Designing a minibinder for an archaeal SH3 domain-containing protein

The target, an SH3 domain-containing protein from Archaea: MALVVSSYETQYPDPITMNVGDELKIVKSRDDEWPGWVFCESQSGKRGWVPENIIKTDGIGAVAQQSYEAREVTVMEGEIVRIEKVESGWAWVTNMTDATGWVPLKNLKIVE

The starting binder, a helical chain of 65 residues: GLSPAEEALAILRRAQARFERLGADAYSRARRRGLTLRPLSDETLRRRFARNHAILERIVARERQ

This is the structural model for those sequences.
Amino acid sequence: MALVVSSYETQYPDPITMNVGDELKIVKSRDDEWPGWVFCESQSGKRGWVPENIIKTDGIGAVAQQSYEAREVTVMEGEIVRIEKVESGWAWVTNMTDATGWVPLKNLKIVE
Amino acid sequence: GLSPAEEALAILRRAQARFERLGADAYSRARRRGLTLRPLSDETLRRRFARNHAILERIVARERQ
């Protein structure tokens, strides 16, 4: 459980999704702000940040090792969210209306 | 020092004070990238603050047992 200490707005309205075995293209290997993430493109042309640890890379190609959605969720200061999982500075949360998605940990204060 | 829950309670109180000062529309507006969010009513925001305050108070009370 965490309190949202500063609002976060989603950055990607049409996020990349994948299933185990899906082939991806690495567009940008990583960002200094978000180490542990790579920017990928799916076969359908959707793009998004993907955790390095859920893909197996070979040159500019990659294969998904887990199901994953890059979907972010907009949260407002003062909301309480449930953290379901954490990955390289981001939390997958469930908000009070059961919406789910990624939020940076820096926007959250973990309370238990 | 304060526990994480006590710090969160202080943060929530400040956010509620901003809501009380600014009103629901100004408090609810997204500041970045012009994202349009449907504003919550004053009553909905008051209920959310009250619920979340109660949640954090229960956590703090449990920590002190």
């Amino acid at each position: 459980m965490a309190l949202v200490v500063s609002s976060y707005e989603t950055q990607y309205p049409d996020p990349i999704t994948m299933n185990v075995g899906d082939e991806l293209k690495i567009v940008k290997s990583r960002d200094d702000e978000w180490p542990g993430w790579v920017f990928c493109e799916s076969q359908s042309g959707k793009r998004g940040w993907v955790p390095e640890n859920i893909i197996k890379t070979d040159g500019i190609g990659a294969v998904a090792q887990q199901s994953y959605e890059a979907r972010e969720v907009t949260v407002m200061e003062g909301e309480i969210v449930r953290i379901e999982k954490v990955e390289s500075g981001w939390a997958w949360v469930t908000n009070m209306t059961d919406a789910t998605g990624w939020v940076p940990l820096k926007n959250l204060k973990i309370v238990e | 020092g304060l526990s994480p829950a006590e710090e969160a309670l202080a943060i929530l109180r400040r956010a509620q004070a901003r809501f009380e000062r600014l009103g629901a529309d100004a408090y609810s507006r997204a500041r970045r990238r012009g994202l349009t969010l449907r504003p919550l009513s004053d009553e909905t925001l008051r209920r959310r603050f009250a619920r979340n305050h109660a949640i954090l108070e229960r956590i703090v009370a449990r920590e002190r047992q």

The site combines strands and loops of the target. The binder's first helix lies against target L3, V5, E77, G78 and K109, its fourth covers target E79, I80, M96, V111 and E112, and the helices between them reach target E9 and E77. Nothing has been tested at the bench, so all structures and effects on binding are a model's predictions.

Every swap is in the binder. Each variant is compared with the parent sequence, the best design up to that point.

What does L37E do to a third-helix leucine that only grazes target T74 and M76?

Prediction: The variant ranks about level with the parent sequence and is not kept. It has no reliable pose, so the glutamate's contacts are unknown.

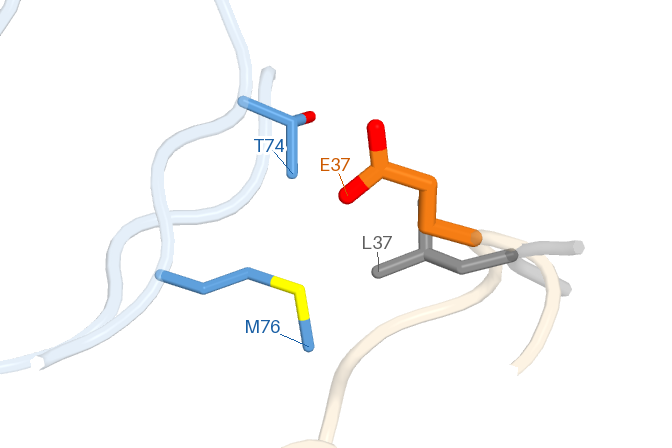
L37E near target T74 and M76, with the old side chain in gray, the new one in orange and target residues in blue. Only one of the repeated predictions is pictured each time, with dashes for its possible hydrogen bonds; a bond that most other predictions lack is treated as absent in the text.

How does I11M fare in the first helix, where the isoleucine rests on target L3 and V5?

Prediction: The rank hardly moves, and I11 stays. Methionine keeps target V5 and trades L3 for K109, while binder R31 comes to touch target E77. The flexible chain seems to exchange one contact for another of similar worth.

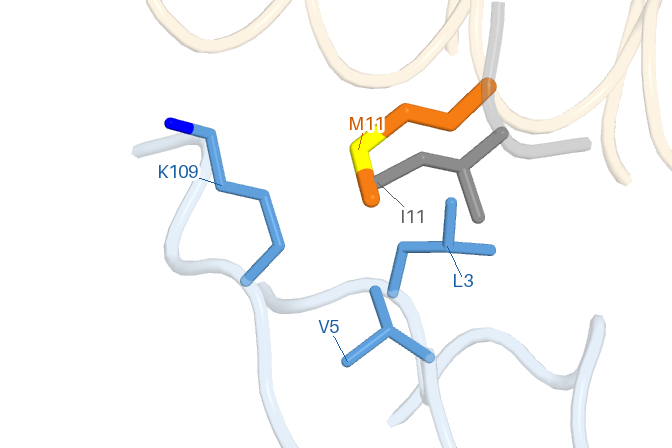
I11M with target L3, V5 and K109.

What about A5V/I59E? A5, in the first helix, brushes target V111, and I59, in the fourth, lies against target E112.

Prediction: This pair ranks worse and is dropped. No dependable pose emerges. A glutamate beside target E112 could be repelled, but the valine may also be responsible.

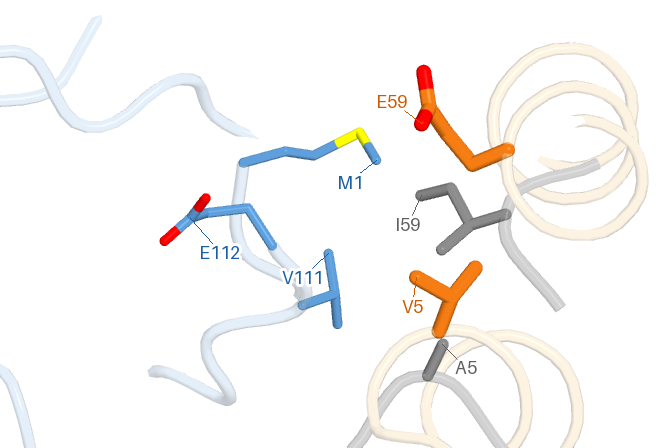
A5V/I59E with target M1, V111 and E112.

What happens with L35A, which shortens a third-helix leucine lying on target E9?

Prediction: The modelled interface is about as good as before, and the parent sequence stands. Alanine makes no lasting contact with the target, which suggests that the leucine's contact with E9 is worth little.

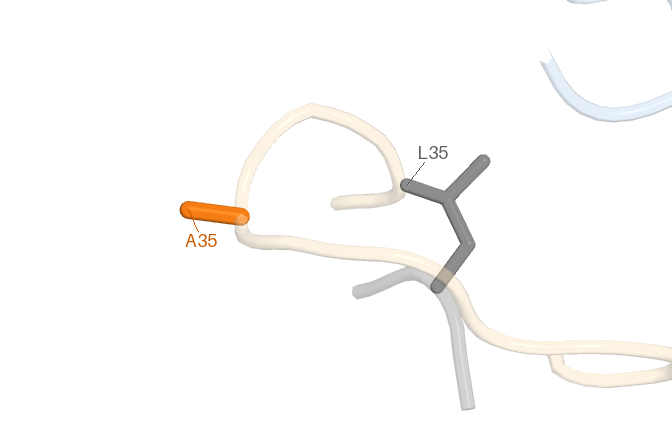
L35A, with the old binder superimposed on the new pose and no target residue near enough to draw.

How does R18K affect the first helix, where the arginine forms a salt bridge with target E77?

Prediction: The rank is essentially unchanged, so R18 remains. Lysine forms the same bridge, though binder R51 leaves target M96. Either positive side chain appears to serve.

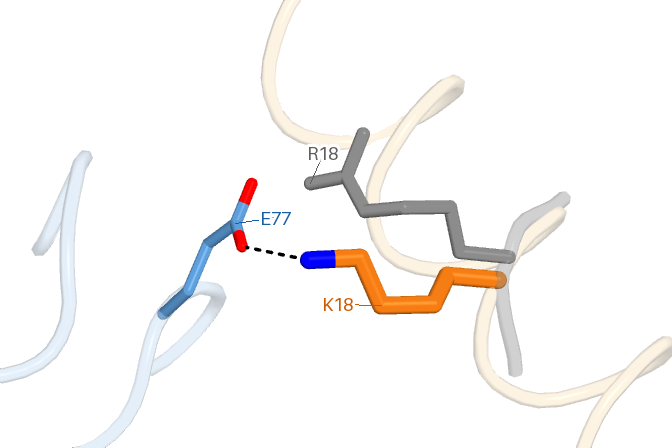
R18K with target E77.

What comes of I11A/R51G, which trims the isoleucine on target L3 and V5 and removes the fourth-helix side chain on target M96?

Prediction: The variant ranks much like the parent sequence and is set aside. A11 only skims target L3 and V5, G51 holds no steady contact, and binder I55 picks up target M1. Either the lost packing matters little or the new contact offsets it.

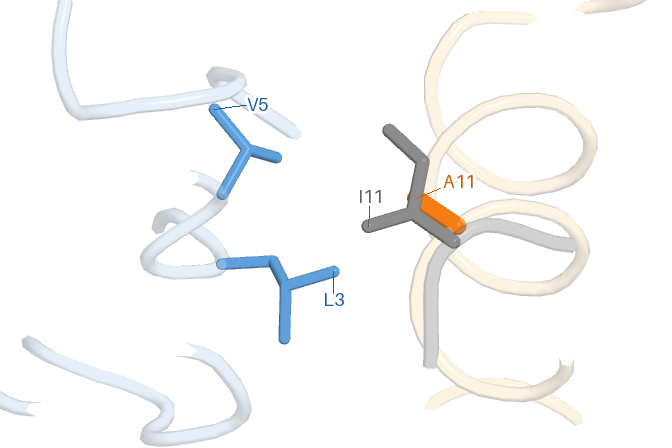
I11A with target L3 and V5.

What does A5E do on its own, at the alanine just within reach of target V111?

Prediction: It ranks lower and is discarded. The pose is too uncertain to explain why. Both variants that enlarge A5 have lost ground, so a small residue may suit this spot, although the valine came with another swap.

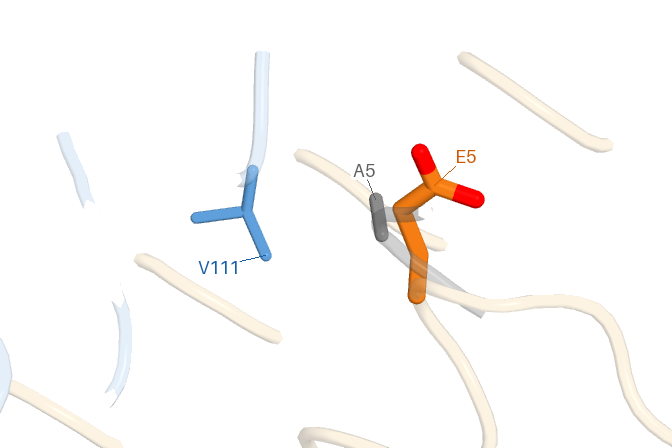
A5E with target V111.

And L12T, at the first-helix leucine seated against target L3 and G78?

Prediction: The modelled interaction gets weaker, so L12 is retained. The variant cannot be placed with confidence. Threonine is shorter, more polar and less suited to a helix, and probably cannot cover this hydrophobic patch as leucine does.

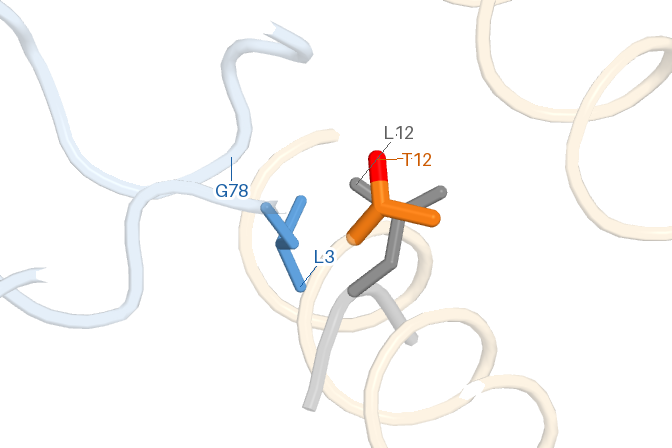
L12T with target L3 and G78.

What follows from R31Q, at a second-helix arginine with no stable hold on the target?

Prediction: The modelled interface improves, and this variant becomes the parent sequence. Q31 hydrogen-bonds to target S7 and E77 and rests against E77. Its shorter side chain, whose amide can both donate and accept hydrogen bonds, likely fits between these loop residues better than arginine does.

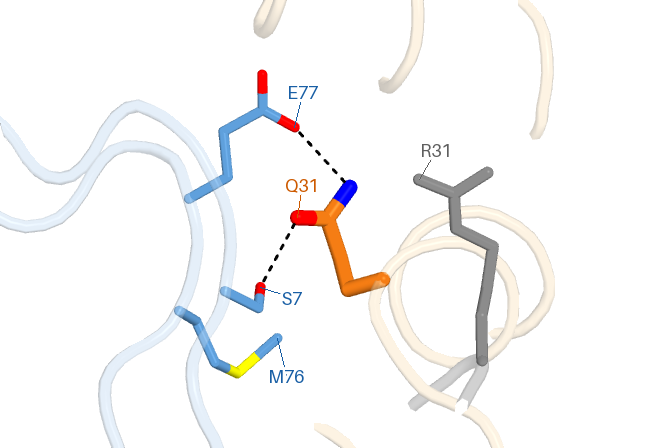
R31Q with target S7, M76 and E77, the old binder superimposed on the new pose.

How does T36A fare, given that this third-helix threonine hydrogen-bonds to target E9 in the current parent sequence?

Prediction: There is no real change in rank, and T36 stays. Alanine loses touch with the target, so the bond seems dispensable, perhaps because water can satisfy the glutamate equally well.

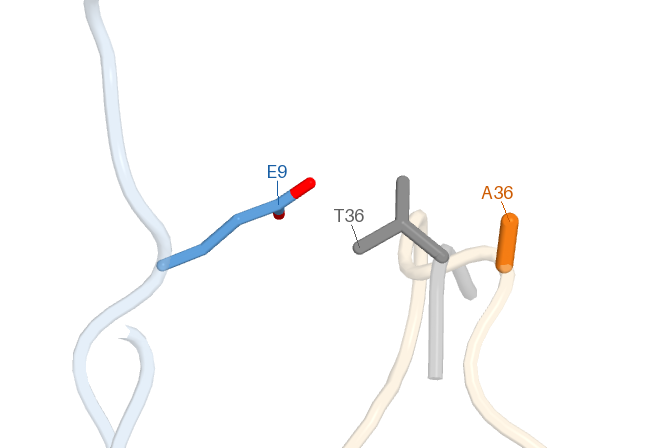
T36A with target E9.

What does R32G do in the loop after the second helix, where the arginine makes no lasting target contact?

Prediction: The variant ranks higher and is carried forward. G32 itself only grazes target E9. Binder Q31 gains a hydrogen bond to the backbone of target E77 while losing its packing on that residue, and binder T36 lets go of target E9. Glycine permits backbone angles that other residues resist, which may let the turn settle and reposition Q31.

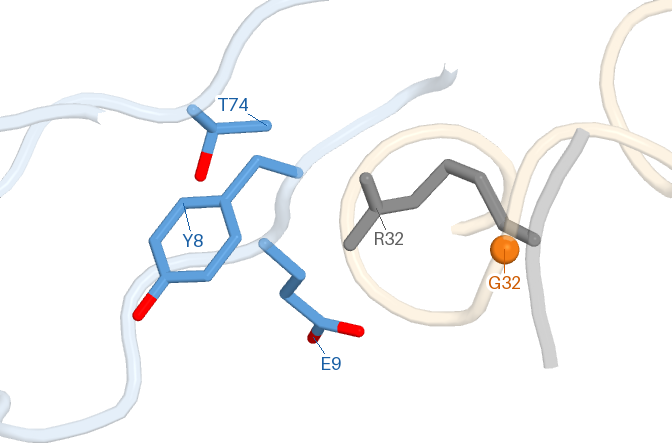
R32G with target Y8, E9 and T74.

What about R18H/N52R? R18 pairs with target E77, while N52, in the fourth helix, hydrogen-bonds to the backbone of target G78 and lies against target I80.

Prediction: The variant ranks far worse and is rejected. It yields no trustworthy pose. Histidine is mostly uncharged at neutral pH and would probably give up the salt bridge, and arginine may be too long for the asparagine's place against the backbone. The loss cannot be assigned to either swap alone.

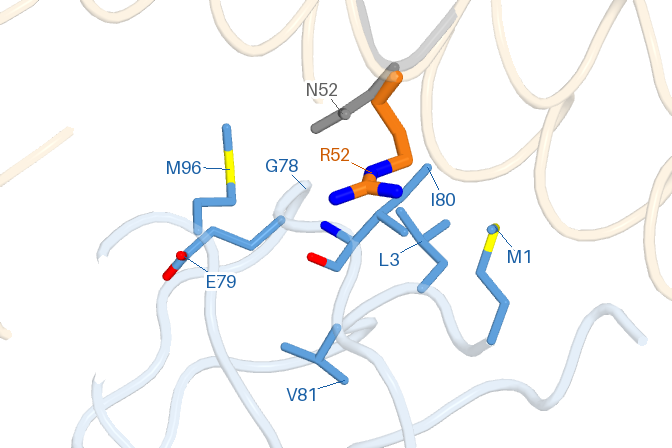
N52R with target M1, L3, G78, E79, I80, V81 and M96, the variant superimposed on the earlier design's pose.

What results from Y27F/G34R? Y27, in the second helix, rests on target M76 and hydrogen-bonds to target E77, including its backbone. G34, in the third, lightly touches target E9.

Prediction: The modelled interaction gets stronger, and both swaps join the parent sequence. F27 stays on target M76 but, lacking the hydroxyl, loses the bonds to E77. R34 lies along target E9 and T74 and makes a backbone hydrogen bond to E9. Binder Q31 now packs against target S7 and bonds to it through backbone instead. Fuller contact with these loops may explain the gain, but neither swap is tried separately.

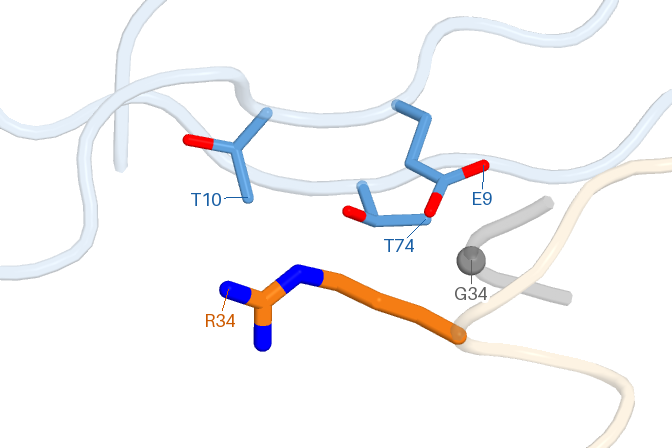
G34R with target E9, T10 and T74.

How does R33K fare in the third helix, where the arginine makes a backbone hydrogen bond to target E9?

Prediction: It ranks about the same and is not adopted. K33 only brushes target E9, and binder L45 slips off target M76, both apparently at little cost.

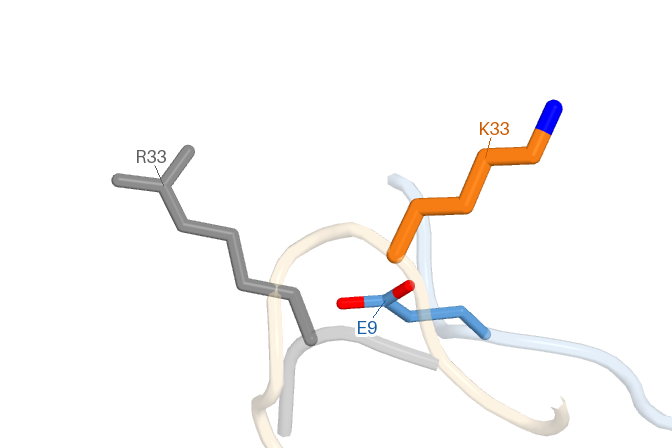
R33K with target E9.

What happens when A15I enlarges the first-helix alanine that sits against target E77?

Prediction: This variant ranks better and takes over as the parent sequence. I15 covers target G78 as well as E77, probably filling space left open beside the glycine. Elsewhere, binder P4 meets target V111, binder I11 reaches target K109, and binder Q31 adds a hydrogen bond to target E77. Binder R34 stops packing on target E9, and binder R48 loses its packing and salt bridge with target E79, so the whole interface seems to adjust.

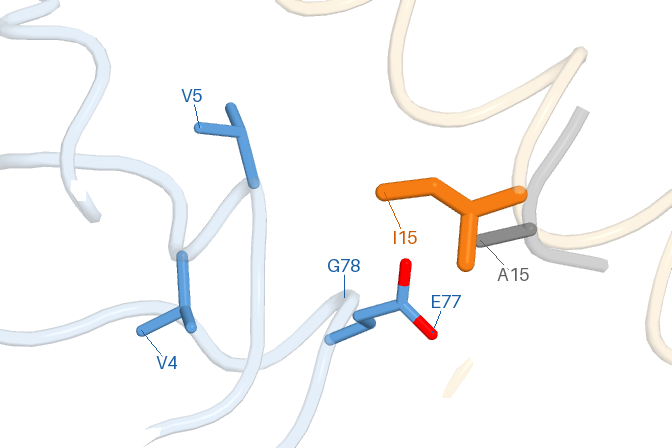
A15I with target V4, V5, E77 and G78.

What does I55M do to the fourth-helix isoleucine that rests on target I80?

Prediction: The modelled interface is neither better nor worse to any clear degree, and I55 stays. Methionine keeps target I80 and extends to M1, but the added reach seems to count for little.

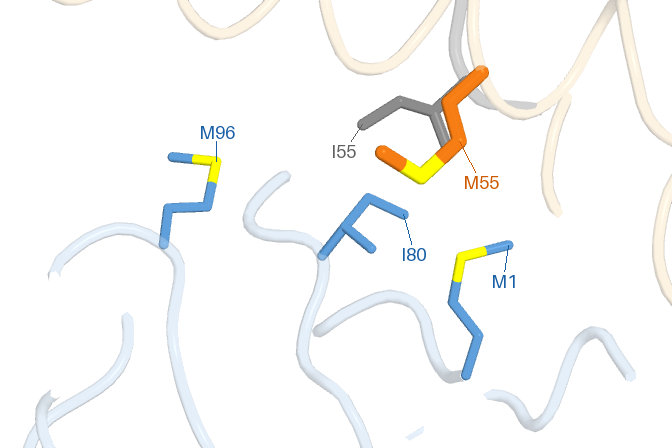
I55M with target M1, I80 and M96.

And I55V, which puts a smaller side chain at that same contact with target I80?

Prediction: The rank again holds steady, leaving the parent sequence in place. Valine touches target M1 instead of I80, while binder R48 regains its salt bridge with target E79 and lies on M96. Position 55 appears to accept hydrophobic residues of several sizes.

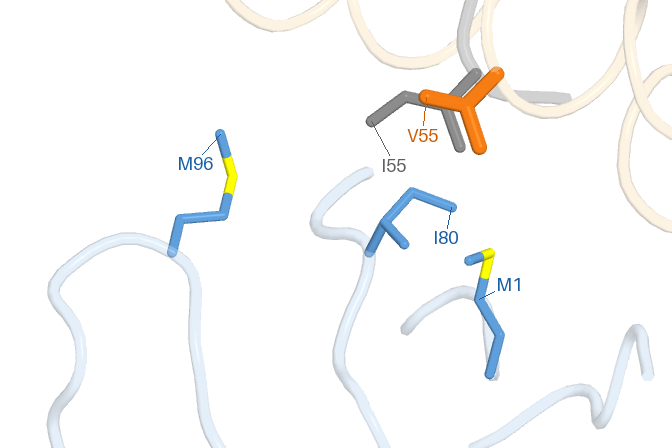
I55V with target M1, I80 and M96.

What comes of R38Q, at a loop arginine with no steady target contact?

Prediction: It makes little difference to the rank and is not kept. Glutamine does not engage the target either, as expected for a position away from the interface.

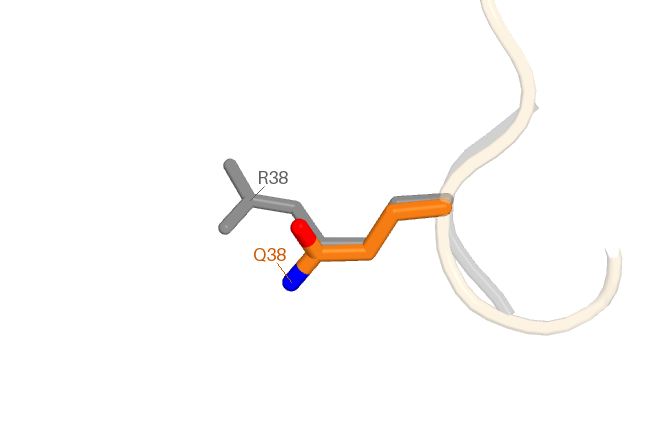
R38Q, with no target residue near enough to draw.

How does R33K fare now that the parent sequence carries I15, with R33 still making its backbone hydrogen bond to target E9?

Prediction: The two rank about equally, and R33 remains. This time lysine preserves the bond, which is plausible for a contact made through backbone.

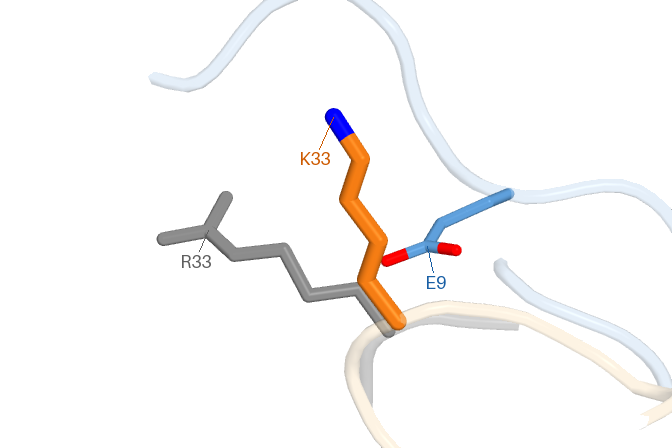
R33K with target E9.

The best design overall carries A15I/Y27F/R31Q/R32G/G34R. It ranks far better than the starting binder, and its interface is predicted with confidence.

Its sequence: GLSPAEEALAILRRIQARFERLGADAFSRAQGRRLTLRPLSDETLRRRFARNHAILERIVARERQ

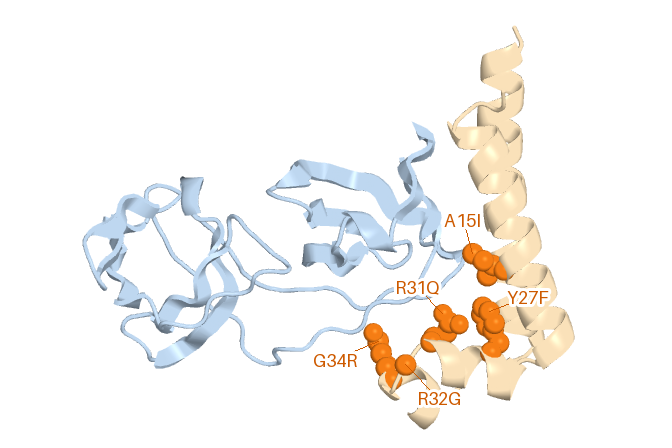
The whole final complex, with the target in pale blue, the binder in pale orange and the side chains that differ from the start as orange spheres.

What does this target want from a binder?

The predictions favor hydrophobic cover over target L3, G78, I80 and V111. The binder's first helix supplies A8, L12 and I15, with leucine preferred to threonine at 12 and isoleucine to alanine at 15. Its fourth supplies L56 and I59, along with N52, whose amide bonds to the backbone of target G78. Binder positions 11 and 55 also contribute but tolerate different sizes.

At the target's loops, the predictions favor glutamine at binder position 31 to hydrogen-bond with target S7 and E77, followed by glycine at 32. Binder F27 and R34 are favored as a pair, and binder F27, L35 and L40 gather on target M76. Arginine or lysine at binder position 18 pairs with target E77. Salt bridges from binder E7 to target K109 and from binder R62 to target E112 persist, though neither residue is varied. Swaps at binder positions 33, 35, 36, 37 and 38 change little.

The predictions argue against glutamate at binder position 5, threonine at 12, and the combinations A5V/I59E and, above all, R18H/N52R.